Shaping an antibody against the sulfur carrier protein ThiS

A glutamine sits in a loop just beyond a helix of Shewanella ThiS, offering both its side chain and its backbone to a partner. Beside it lie two acidic residues on the helix, with hydrophobic patches nearby. The binder facing this site is an antibody Fv. All structures and binding effects described here are predicted by computation, not measured.

The target sequence is: MSEISLSLNGQLIQVPANASLLSMLEDQQITLDSVALVRAGEVVPKSLWALTLCEAGDVIELFGVVAGG

The starting antibody is: VH: QVQLVQSGAEVKKPGASVKVSCKASGYTFTDRFMHWVRQAPGQGLEWMGRIFTGEGLTKYAPRLQDRVTMTRDTSTSTVYMELSSLRSEDTAVYYCARLGYNERDKSYWGQGTTVTVSS VL: DVVMTQSPLSLPVTLGQPASISCKSSQSILNILGNPLLNWFQQRPGQSPRRLIYEASNRASGVPDRFSGSGSGTDFTLKISRVEAEDVGVYYCMQGGPEPFTFGQGTRLEIK

Computed backbone of the complex, before any changes:
């Protein structure tokens, strides 16, 4: 499978060309309910991660979610 | 509730292949990796590989990559692990396991499938 | 491959006393967020393994609070504050960083 390159928190990573945001995060072993995801400056809600494909050149930022007590 | 139910025990000759199934229920099947882990008698655990059931993306332990194939059938929510060119050293209990970090859950494991390779 | 080294391999413990198990990785096991991908599993006799701890220090759902994990870098520890009869079994650390994912050799906990 061909790979594409994207930026995740400033680090270039390679992912399969048809990977979803969800499969990319699972591959990176991210605890999914501990992060928010911003793609090109816009929040992508968790409910859309399985439906949103990674694209070459994506700039993705993950932010920790502080759980309120 | 999440359940992983594996196929029954197998007895094989060296050189044969085995295909173990793992039927999942209780969650969205296509949103998770499924892992396979084996345990030889009296030994520790060995990770064999994983499959992301949505896209079918696989990653195999390099030591096994020439002999292992993992597939899934989304219509039956079932993952398969096939190991070819069996050797006596492949005698083990084979587990499927959901080990993802979603929801910080405890892991879910199948009941194990004993595969015995003997001449 | 990342080698995970557990000590001790055999751990007899008196009921009600604490237990401590060490696990050392041969290299860094962080994800892209800098969280250690160190898991602890318990395998009771005749049962499938179950996860006790993920990311070095977080208890999995349903795990009693007498289990705790700690550590950083390459050195990790599982502690049981007061051992109970149901804690008998083999404990494995596993790293989920670089593939292949690898387990420690296991620590057999027994009541003496």
């Amino acid at each position: 499978m061909s790979e594409i390159s994207l930026s995740l928190n400033g680090q270039l990573i390679q992912v399969p060309a048809n990977a979803s945001l969800l499969s990319m995060l699972e591959d990176q072993q991210i605890t999914l309910d501990s992060v928010a995801l911003v793609r090109a400056g816009e929040v992508v809600p968790k409910s859309l991660w399985a439906l949103t494909l990674c694209e070459a050149g994506d700039v993705i930022e993950l932010f920790g979610v502080v759980a309120g007590g | 509730q999440v359940q992983l139910v594996q196929s029954g025990a197998e007895v094989k000759k060296p050189g044969a292949s085995v295909k173990v199934s793992c039927k999942a229920s209780g969650y969205t099947f296509t949103d998770r990796f499924m892992h396979w882990v084996r345990q030889a008698p009296g030994q520790g655990l060995e990770w064999m590989g994983r499959i992301f059931t949505g896209e079918g993306l696989t990653k195999y332990a390099p030591r096994l990559q020439d002999r292992v194939t993992m597939t899934r059938d989304t219509s039956t929510s079932t993952v398969y692990m096939e190991l070819s060119s069996l050797r006596s050293e492949d005698t083990a209990v084979y587990y499927c396991a959901r080990l993802g970090y979603n929801e910080r859950d405890k892991s879910y494991w199948g009941q194990g499938t004993t595969v015995t390779v003997s001449s | 491959d990342v080698v995970m080294t557990q000590s001790p391999l055999s751990l007899p413990v008196t009921l009600g006393q604490p237990a401590s198990i060490s696990c050392k990785s041969s290299q860094s096991i962080l994800n892209i967020l800098g969280n250690p991908l160190l898991n602890w599993f318990q395998q009771r006799p005749g049962q499938s393994p179950r996860r006790l701890i993920y990311e070095a220090s977080n208890r999995a759902s349903g795990v009693p609070d007498r289990f705790s994990g700690s550590g950083s870098g390459t050195d990790f520890t599982l502690k049981i504050s007061r051992v109970e009869a149901e804690d008998v079994g083999v404990y494995y650390c596993m790293q989920g960083g670089p593939e292949p994912f690898t387990f420690g050799q296991g620590t057999r906990l027994e009541i003496k």

Antibody residues are marked heavy or light and numbered sequentially along each chain. Unmarked residues, such as that glutamine, Q29, belong to the target. Each variant is built on and compared with the best design so far, called the template.

What does heavy G100→H with heavy N102→S do to binding? Nothing notable; predicted binding holds steady. In CDR-H3, the histidine rests against E26 and Q29, where glycine only grazed E26. The serine gives up the asparagine's hydrogen bond to E26 and its packing on L32. Gain and loss may cancel, and the starting design remains the template.

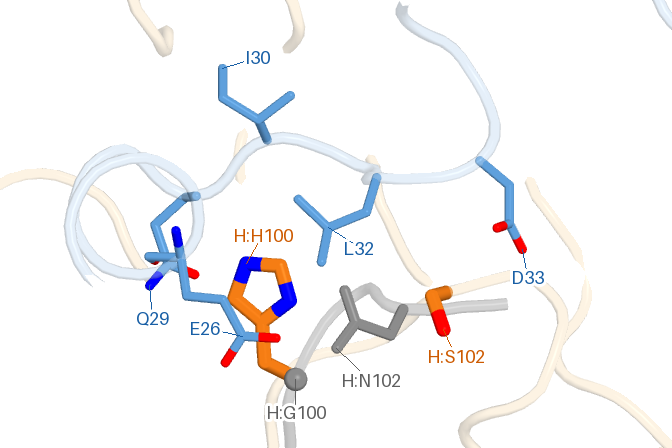
Heavy G100→H and N102→S near E26, Q29 and L32, with old side chains in gray, new ones in orange and target residues in blue. The close-ups each come from a single predicted structure, whose polar contacts are dashed; the text follows the consensus of the predictions, so the two can differ.

Does heavy E55→D with light L33→F compromise binding? No, binding is predicted to stay intact. The shorter acid in CDR-H2 loses hydrogen bonds to S20 and S23 and lies against N18. In CDR-L1, phenylalanine keeps the leucine's contact with L62 and trades I30 for V35 and F63. The pose shifts and heavy D31 picks up a hydrogen bond to S20, which may compensate. The template is unchanged.

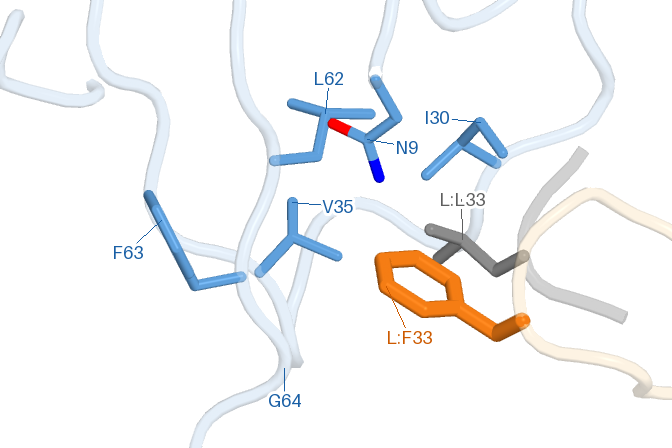
Light L33→F among target residues I30, V35, L62 and F63.

Does heavy E55→K with light L33→W hurt binding? Yes, predicted binding suffers badly. The variant cannot be placed reliably on the target, so its contacts are unknown. Lysine reverses the charge of a side chain that hydrogen-bonded to S20 and S23, and tryptophan may be too bulky for the leucine's place by I30 and L62. Neither is kept.

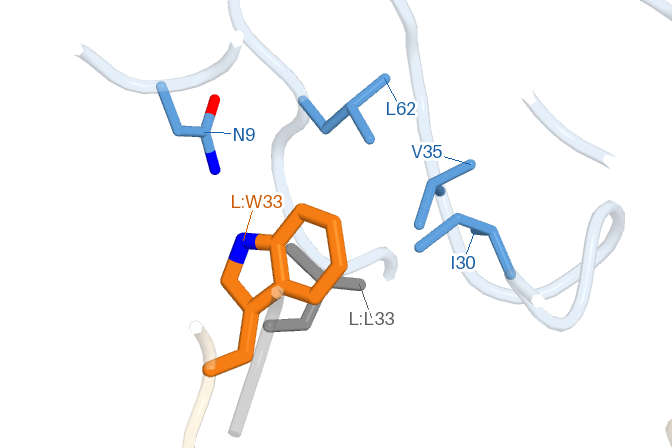
Light L33→W laid onto the template's pose, near I30, V35 and L62.

How does heavy F33→V with light N31→P alter the interaction? The modelled interaction is greatly diminished, and no dependable pose emerges. In the template, the CDR-H1 phenylalanine covers E26 and D27, while the CDR-L1 asparagine hydrogen-bonds to the backbone of Q29. Valine has less reach and proline cannot donate that bond, so either could be responsible.

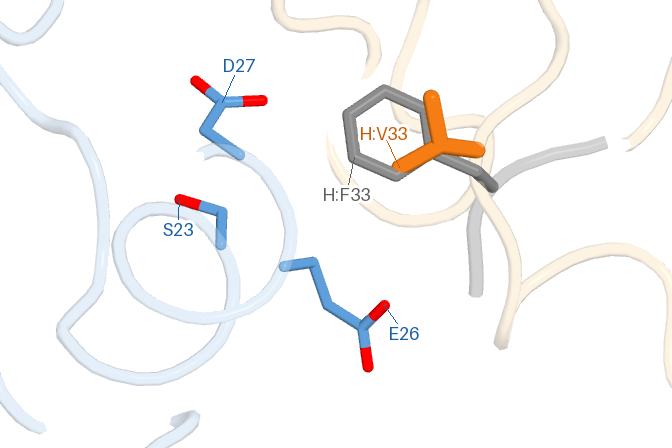
Heavy F33→V beside S23, E26 and D27.

Heavy F52→K with light I32→Y: keep or toss? Toss; predicted binding is far worse, with no trustworthy pose to inspect. The CDR-H2 phenylalanine lay across L22, S23 and E26, a surface that a flexible, charged lysine may cover poorly. Tyrosine may also crowd the spot where the CDR-L1 isoleucine met L8 and Q11.

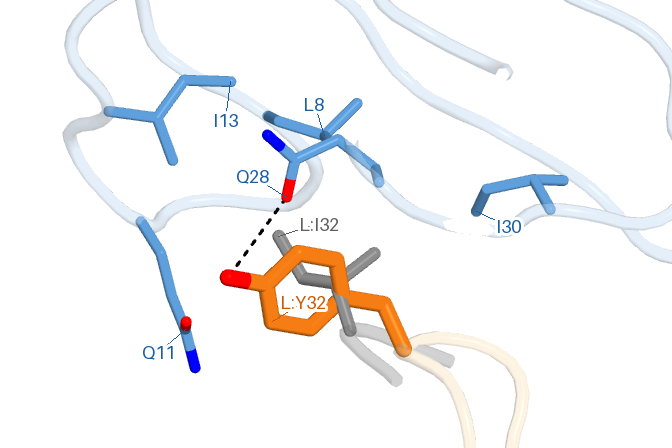
Light I32→Y near L8, Q11 and I13.

Is binding impaired by heavy D31→A with heavy N102→W? No, it is predicted to be preserved. Alanine in CDR-H1 largely withdraws from L22, which the aspartate touched. Tryptophan forfeits the asparagine's hydrogen bond to E26 but spans L22 and L32, so hydrophobic contact plausibly makes up the difference. With no clear gain, the template stays.

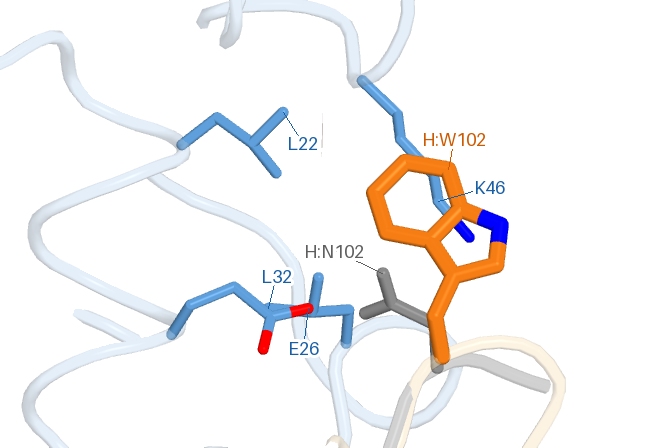
Heavy N102→W with L22, E26 and L32.

What does heavy Y101→L with heavy N102→S do to binding? It strengthens predicted binding, and this variant becomes the template. The contacts do not readily explain why. Leucine only skims the stretch from Q29 to L32, where tyrosine rested on Q29 and T31, and serine keeps the L32 contact without the bond to E26. Elsewhere, heavy D31 gains a hydrogen bond to S20, while heavy F52 and heavy E55 lose some contact.

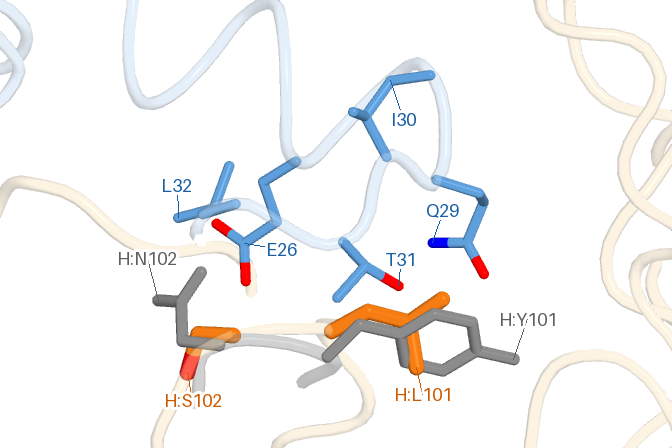
Heavy Y101→L and N102→S alongside E26, Q29, T31 and L32.

Does heavy T53→P with light F101→P compromise binding? Yes, computed binding is compromised. Heavy position 53 has no lasting target contact before or after, and the CDR-L3 proline loses only the phenylalanine's faint touch on Q29. Since proline restricts the backbone, the cost may lie in loop shape.

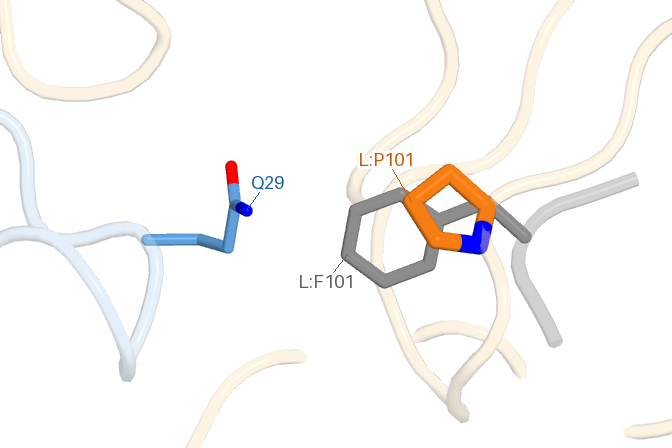
Light F101→P near Q29.

Does heavy F52→T with light L37→S hurt binding? Yes, it is expected to hurt. The phenylalanine sat against S23 and the CDR-L1 leucine against Q29, but their small polar replacements scarcely reach those partners. Lost packing is a likely cause, even though light F101 now meets Q29 more fully.

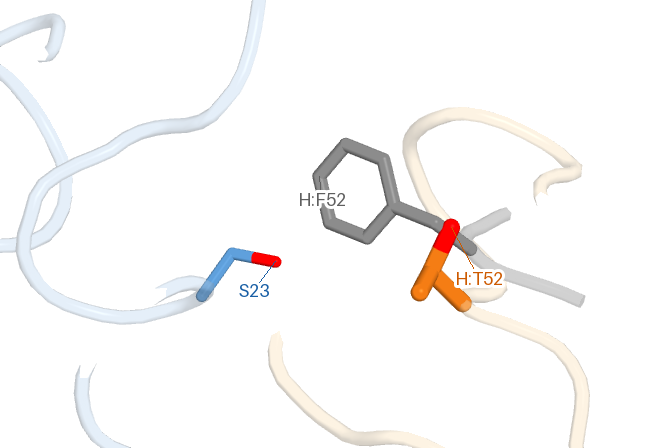
Heavy F52→T beside S23.

How does heavy R32→N with heavy S102→L alter the interaction? The predicted interaction is diminished. The CDR-H1 arginine formed a salt bridge with E26, which neutral asparagine cannot replace. Leucine touches L32 just as serine did. The lost charge pair seems the likelier cause, particularly as a bulky tryptophan was tolerated at heavy 102 earlier, though the pairing leaves this open.

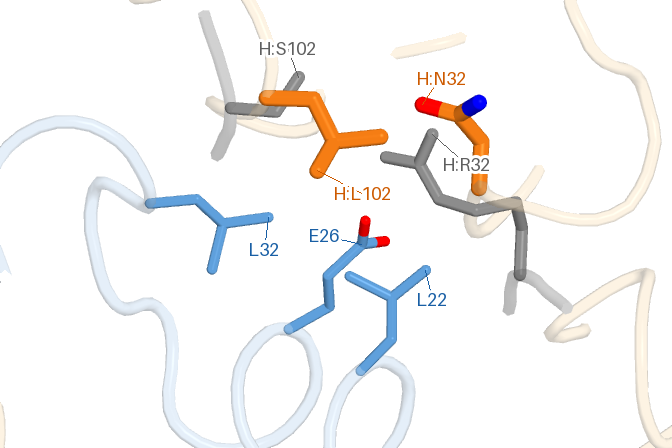
Heavy R32→N and S102→L around L22, E26 and L32.

Heavy L101→R with light G96→P: keep or toss? Toss; modelled binding worsens. Arginine engages far more than leucine did, forming a salt bridge with E26 and hydrogen bonds to Q29 and the I30 backbone, and the CDR-L3 proline presses on Q29, which glycine only brushed. Yet the pose shifts, heavy S102 leaves L32, and heavy D31 loses its bond to S20. Attractive local contacts may be coming at the expense of overall fit.

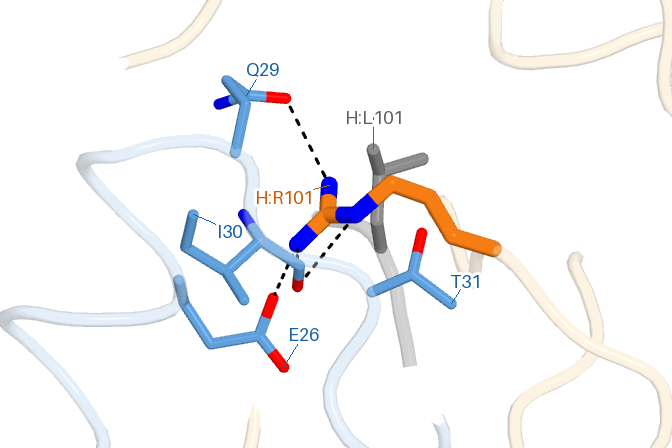
Heavy L101→R with E26, Q29, I30 and T31.

Is binding impaired by heavy F33→R with light L33→T? Yes, the prediction is that it is impaired. Arginine replaces a ring spread over S23, E26 and D27, making a salt bridge to D27 and a hydrogen bond to the E26 backbone. Threonine retains L62 but loses the leucine's contact with I30. The new polar bonds apparently do not repay the lost packing.

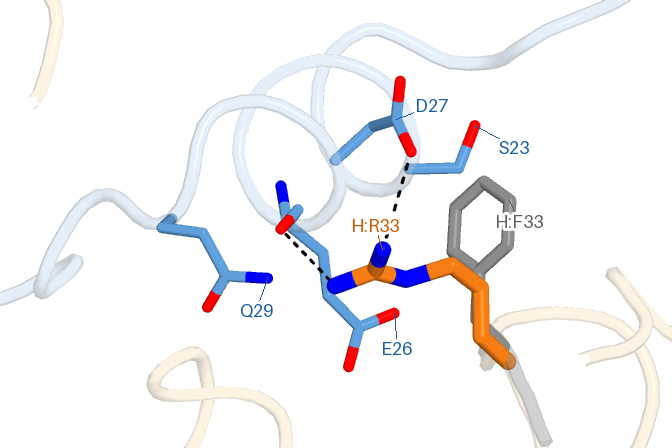
Heavy F33→R beside S23, E26, D27 and Q29.

What does heavy D31→Y with light G96→L do to binding? It weakens predicted binding. Tyrosine reaches L22 and A50 but sacrifices the aspartate's hydrogen bond to S20. Leucine, like the glycine before it, hardly meets Q29. Alanine was tolerated at heavy 31 in a template lacking the S20 bond, so the cost here could be that bond, or added bulk at either position.

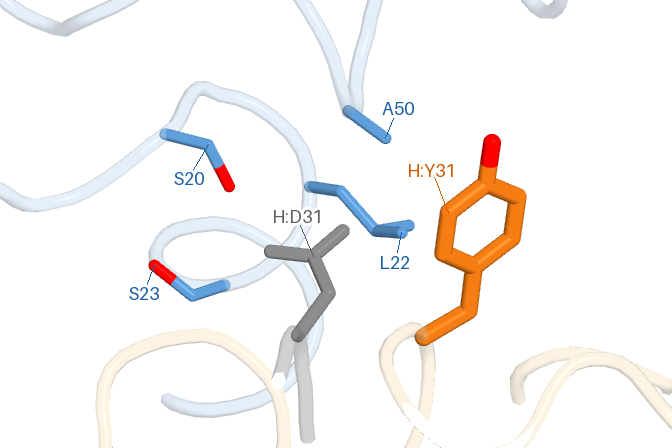
Heavy D31→Y near S20, L22 and A50.

Does heavy L101→Y with heavy D105→G compromise binding? It doesn't; predicted binding strengthens, and both substitutions enter the template. The restored tyrosine settles on Q29 and T31, which leucine only skimmed, and the backbone of light G96 regains a hydrogen bond to Q29. Heavy 105 makes no persistent target contact as either residue, so any contribution from glycine is probably indirect, perhaps through the shape of CDR-H3. Their shares cannot be separated.

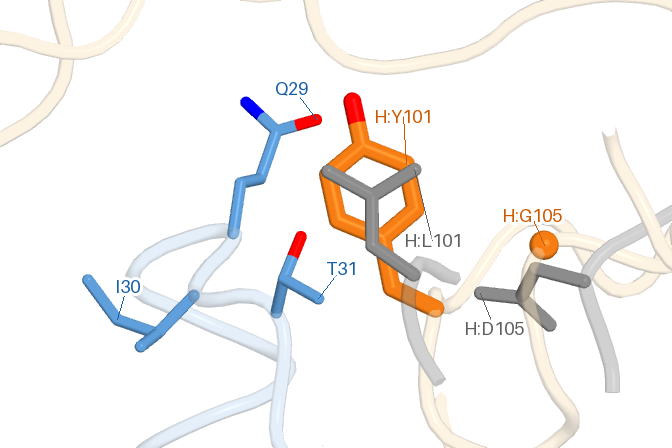
Heavy L101→Y and D105→G, shown with Q29, I30 and T31.

Does heavy F33→Y with heavy F52→L hurt binding? Yes, computed binding falls. Tyrosine adds a hydrogen bond to D27 but loses the phenylalanine's contacts with P16 and S23. At heavy 52, a ring that now covers P16, N18, A19 and S23 gives way to a leucine touching only S23. This part of the target seems to reward broad coverage.

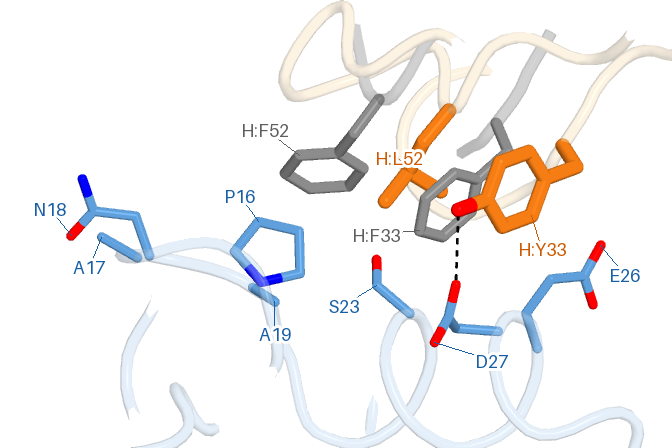
Heavy F33→Y and F52→L facing P16, A19, S23 and D27.

How does heavy F33→Y with heavy T53→P alter the interaction? The interaction is predicted to diminish. Tyrosine again bonds to D27 and leaves S23, while proline, like threonine, stays clear of the target. Heavy D31 loses its side-chain bonds to S20 and S23, although its backbone now bonds to S23. Both substitutions have appeared in other weaker variants, but neither has been tested alone.

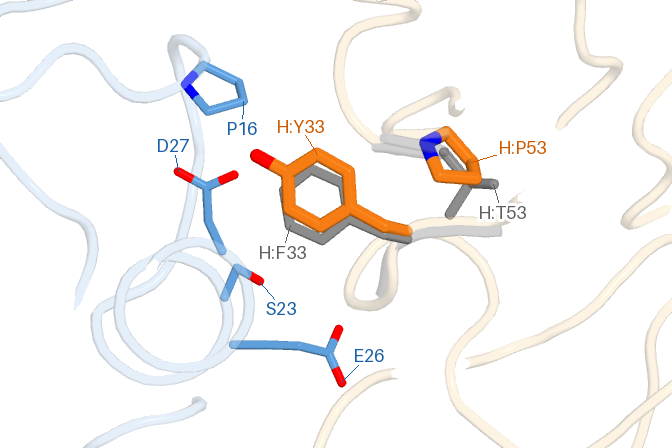
Heavy F33→Y and T53→P, shown with P16, S23, E26 and D27.

Heavy G100→H with heavy S102→G: keep or toss? Keep; predicted binding improves. Histidine lies against E26, which glycine hardly reached. At heavy 102, the serine's packing on L32 becomes a backbone-to-backbone hydrogen bond, perhaps because glycine lets the loop approach more closely. Heavy D31 and heavy E55 gain bonds to the S20 backbone and N18 respectively, while heavy F33 releases E26. The same histidine brought no net gain alongside serine earlier, so the glycine or the changed surroundings may matter.

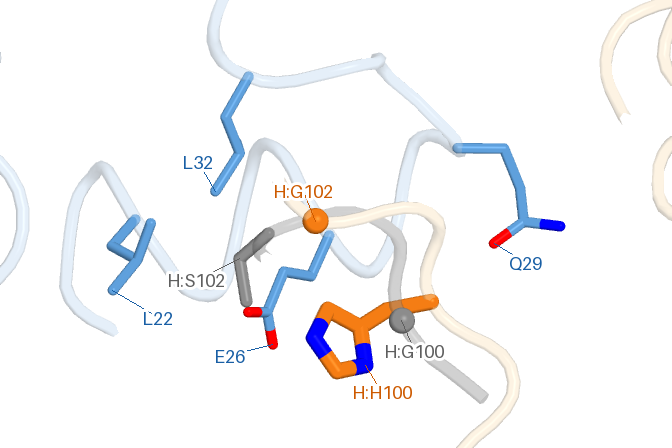
Heavy G100→H and S102→G near E26, Q29 and L32.

This last variant is the best of the series, with predicted binding far better than the start and a confidently modelled interface. Its net substitutions are heavy G100→H, N102→G and D105→G, all in CDR-H3.

Its sequence is: VH: QVQLVQSGAEVKKPGASVKVSCKASGYTFTDRFMHWVRQAPGQGLEWMGRIFTGEGLTKYAPRLQDRVTMTRDTSTSTVYMELSSLRSEDTAVYYCARLHYGERGKSYWGQGTTVTVSS VL: DVVMTQSPLSLPVTLGQPASISCKSSQSILNILGNPLLNWFQQRPGQSPRRLIYEASNRASGVPDRFSGSGSGTDFTLKISRVEAEDVGVYYCMQGGPEPFTFGQGTRLEIK

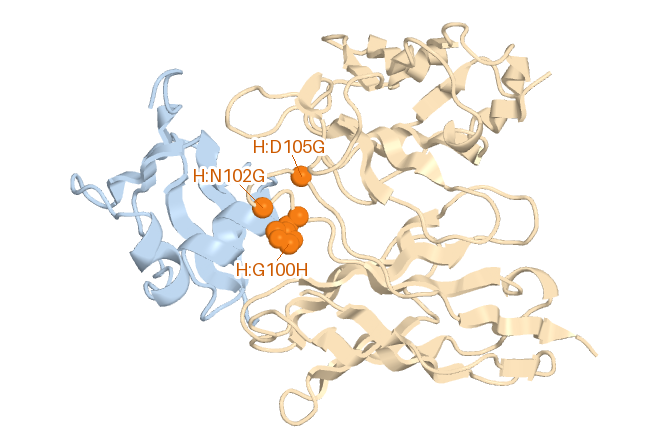
The whole final complex, with the target in pale blue, the antibody in pale orange and side chains that differ from the start as orange spheres.

What, then, does ThiS want from a binder? The predictions favor surrounding Q29, with heavy Y101 and light L37 packing against it and with light N31 and the backbone of light G96 supplying hydrogen bonds. In CDR-H3, they favor histidine at heavy 100 combined with glycines at heavy 102 and 105, in a loop that bonds to the L32 backbone. Charges pair up in the final model: heavy R50 with D27, heavy R98 with E26, and heavy E103 with K46.

Around P16 and the helix, the favored side chains are phenylalanines at heavy 33 and 52, flanked by hydrogen-bonding acids at heavy 31 and 55. Moderately sized hydrophobic residues at light 32 and 33 suit the patch formed by L8, I30 and L62, with phenylalanine tolerated at light 33.

Because the substitutions come in pairs, the warnings are less certain for any single position. Still, the predictions disfavor new prolines in the binding loops, replacing either heavy phenylalanine, removing the charge of heavy R32, reversing that of heavy E55, enlarging light G96, and putting small polar residues at light 33 or 37. They also suggest that a new salt bridge or hydrogen bond is a poor trade when existing packing is lost to make it.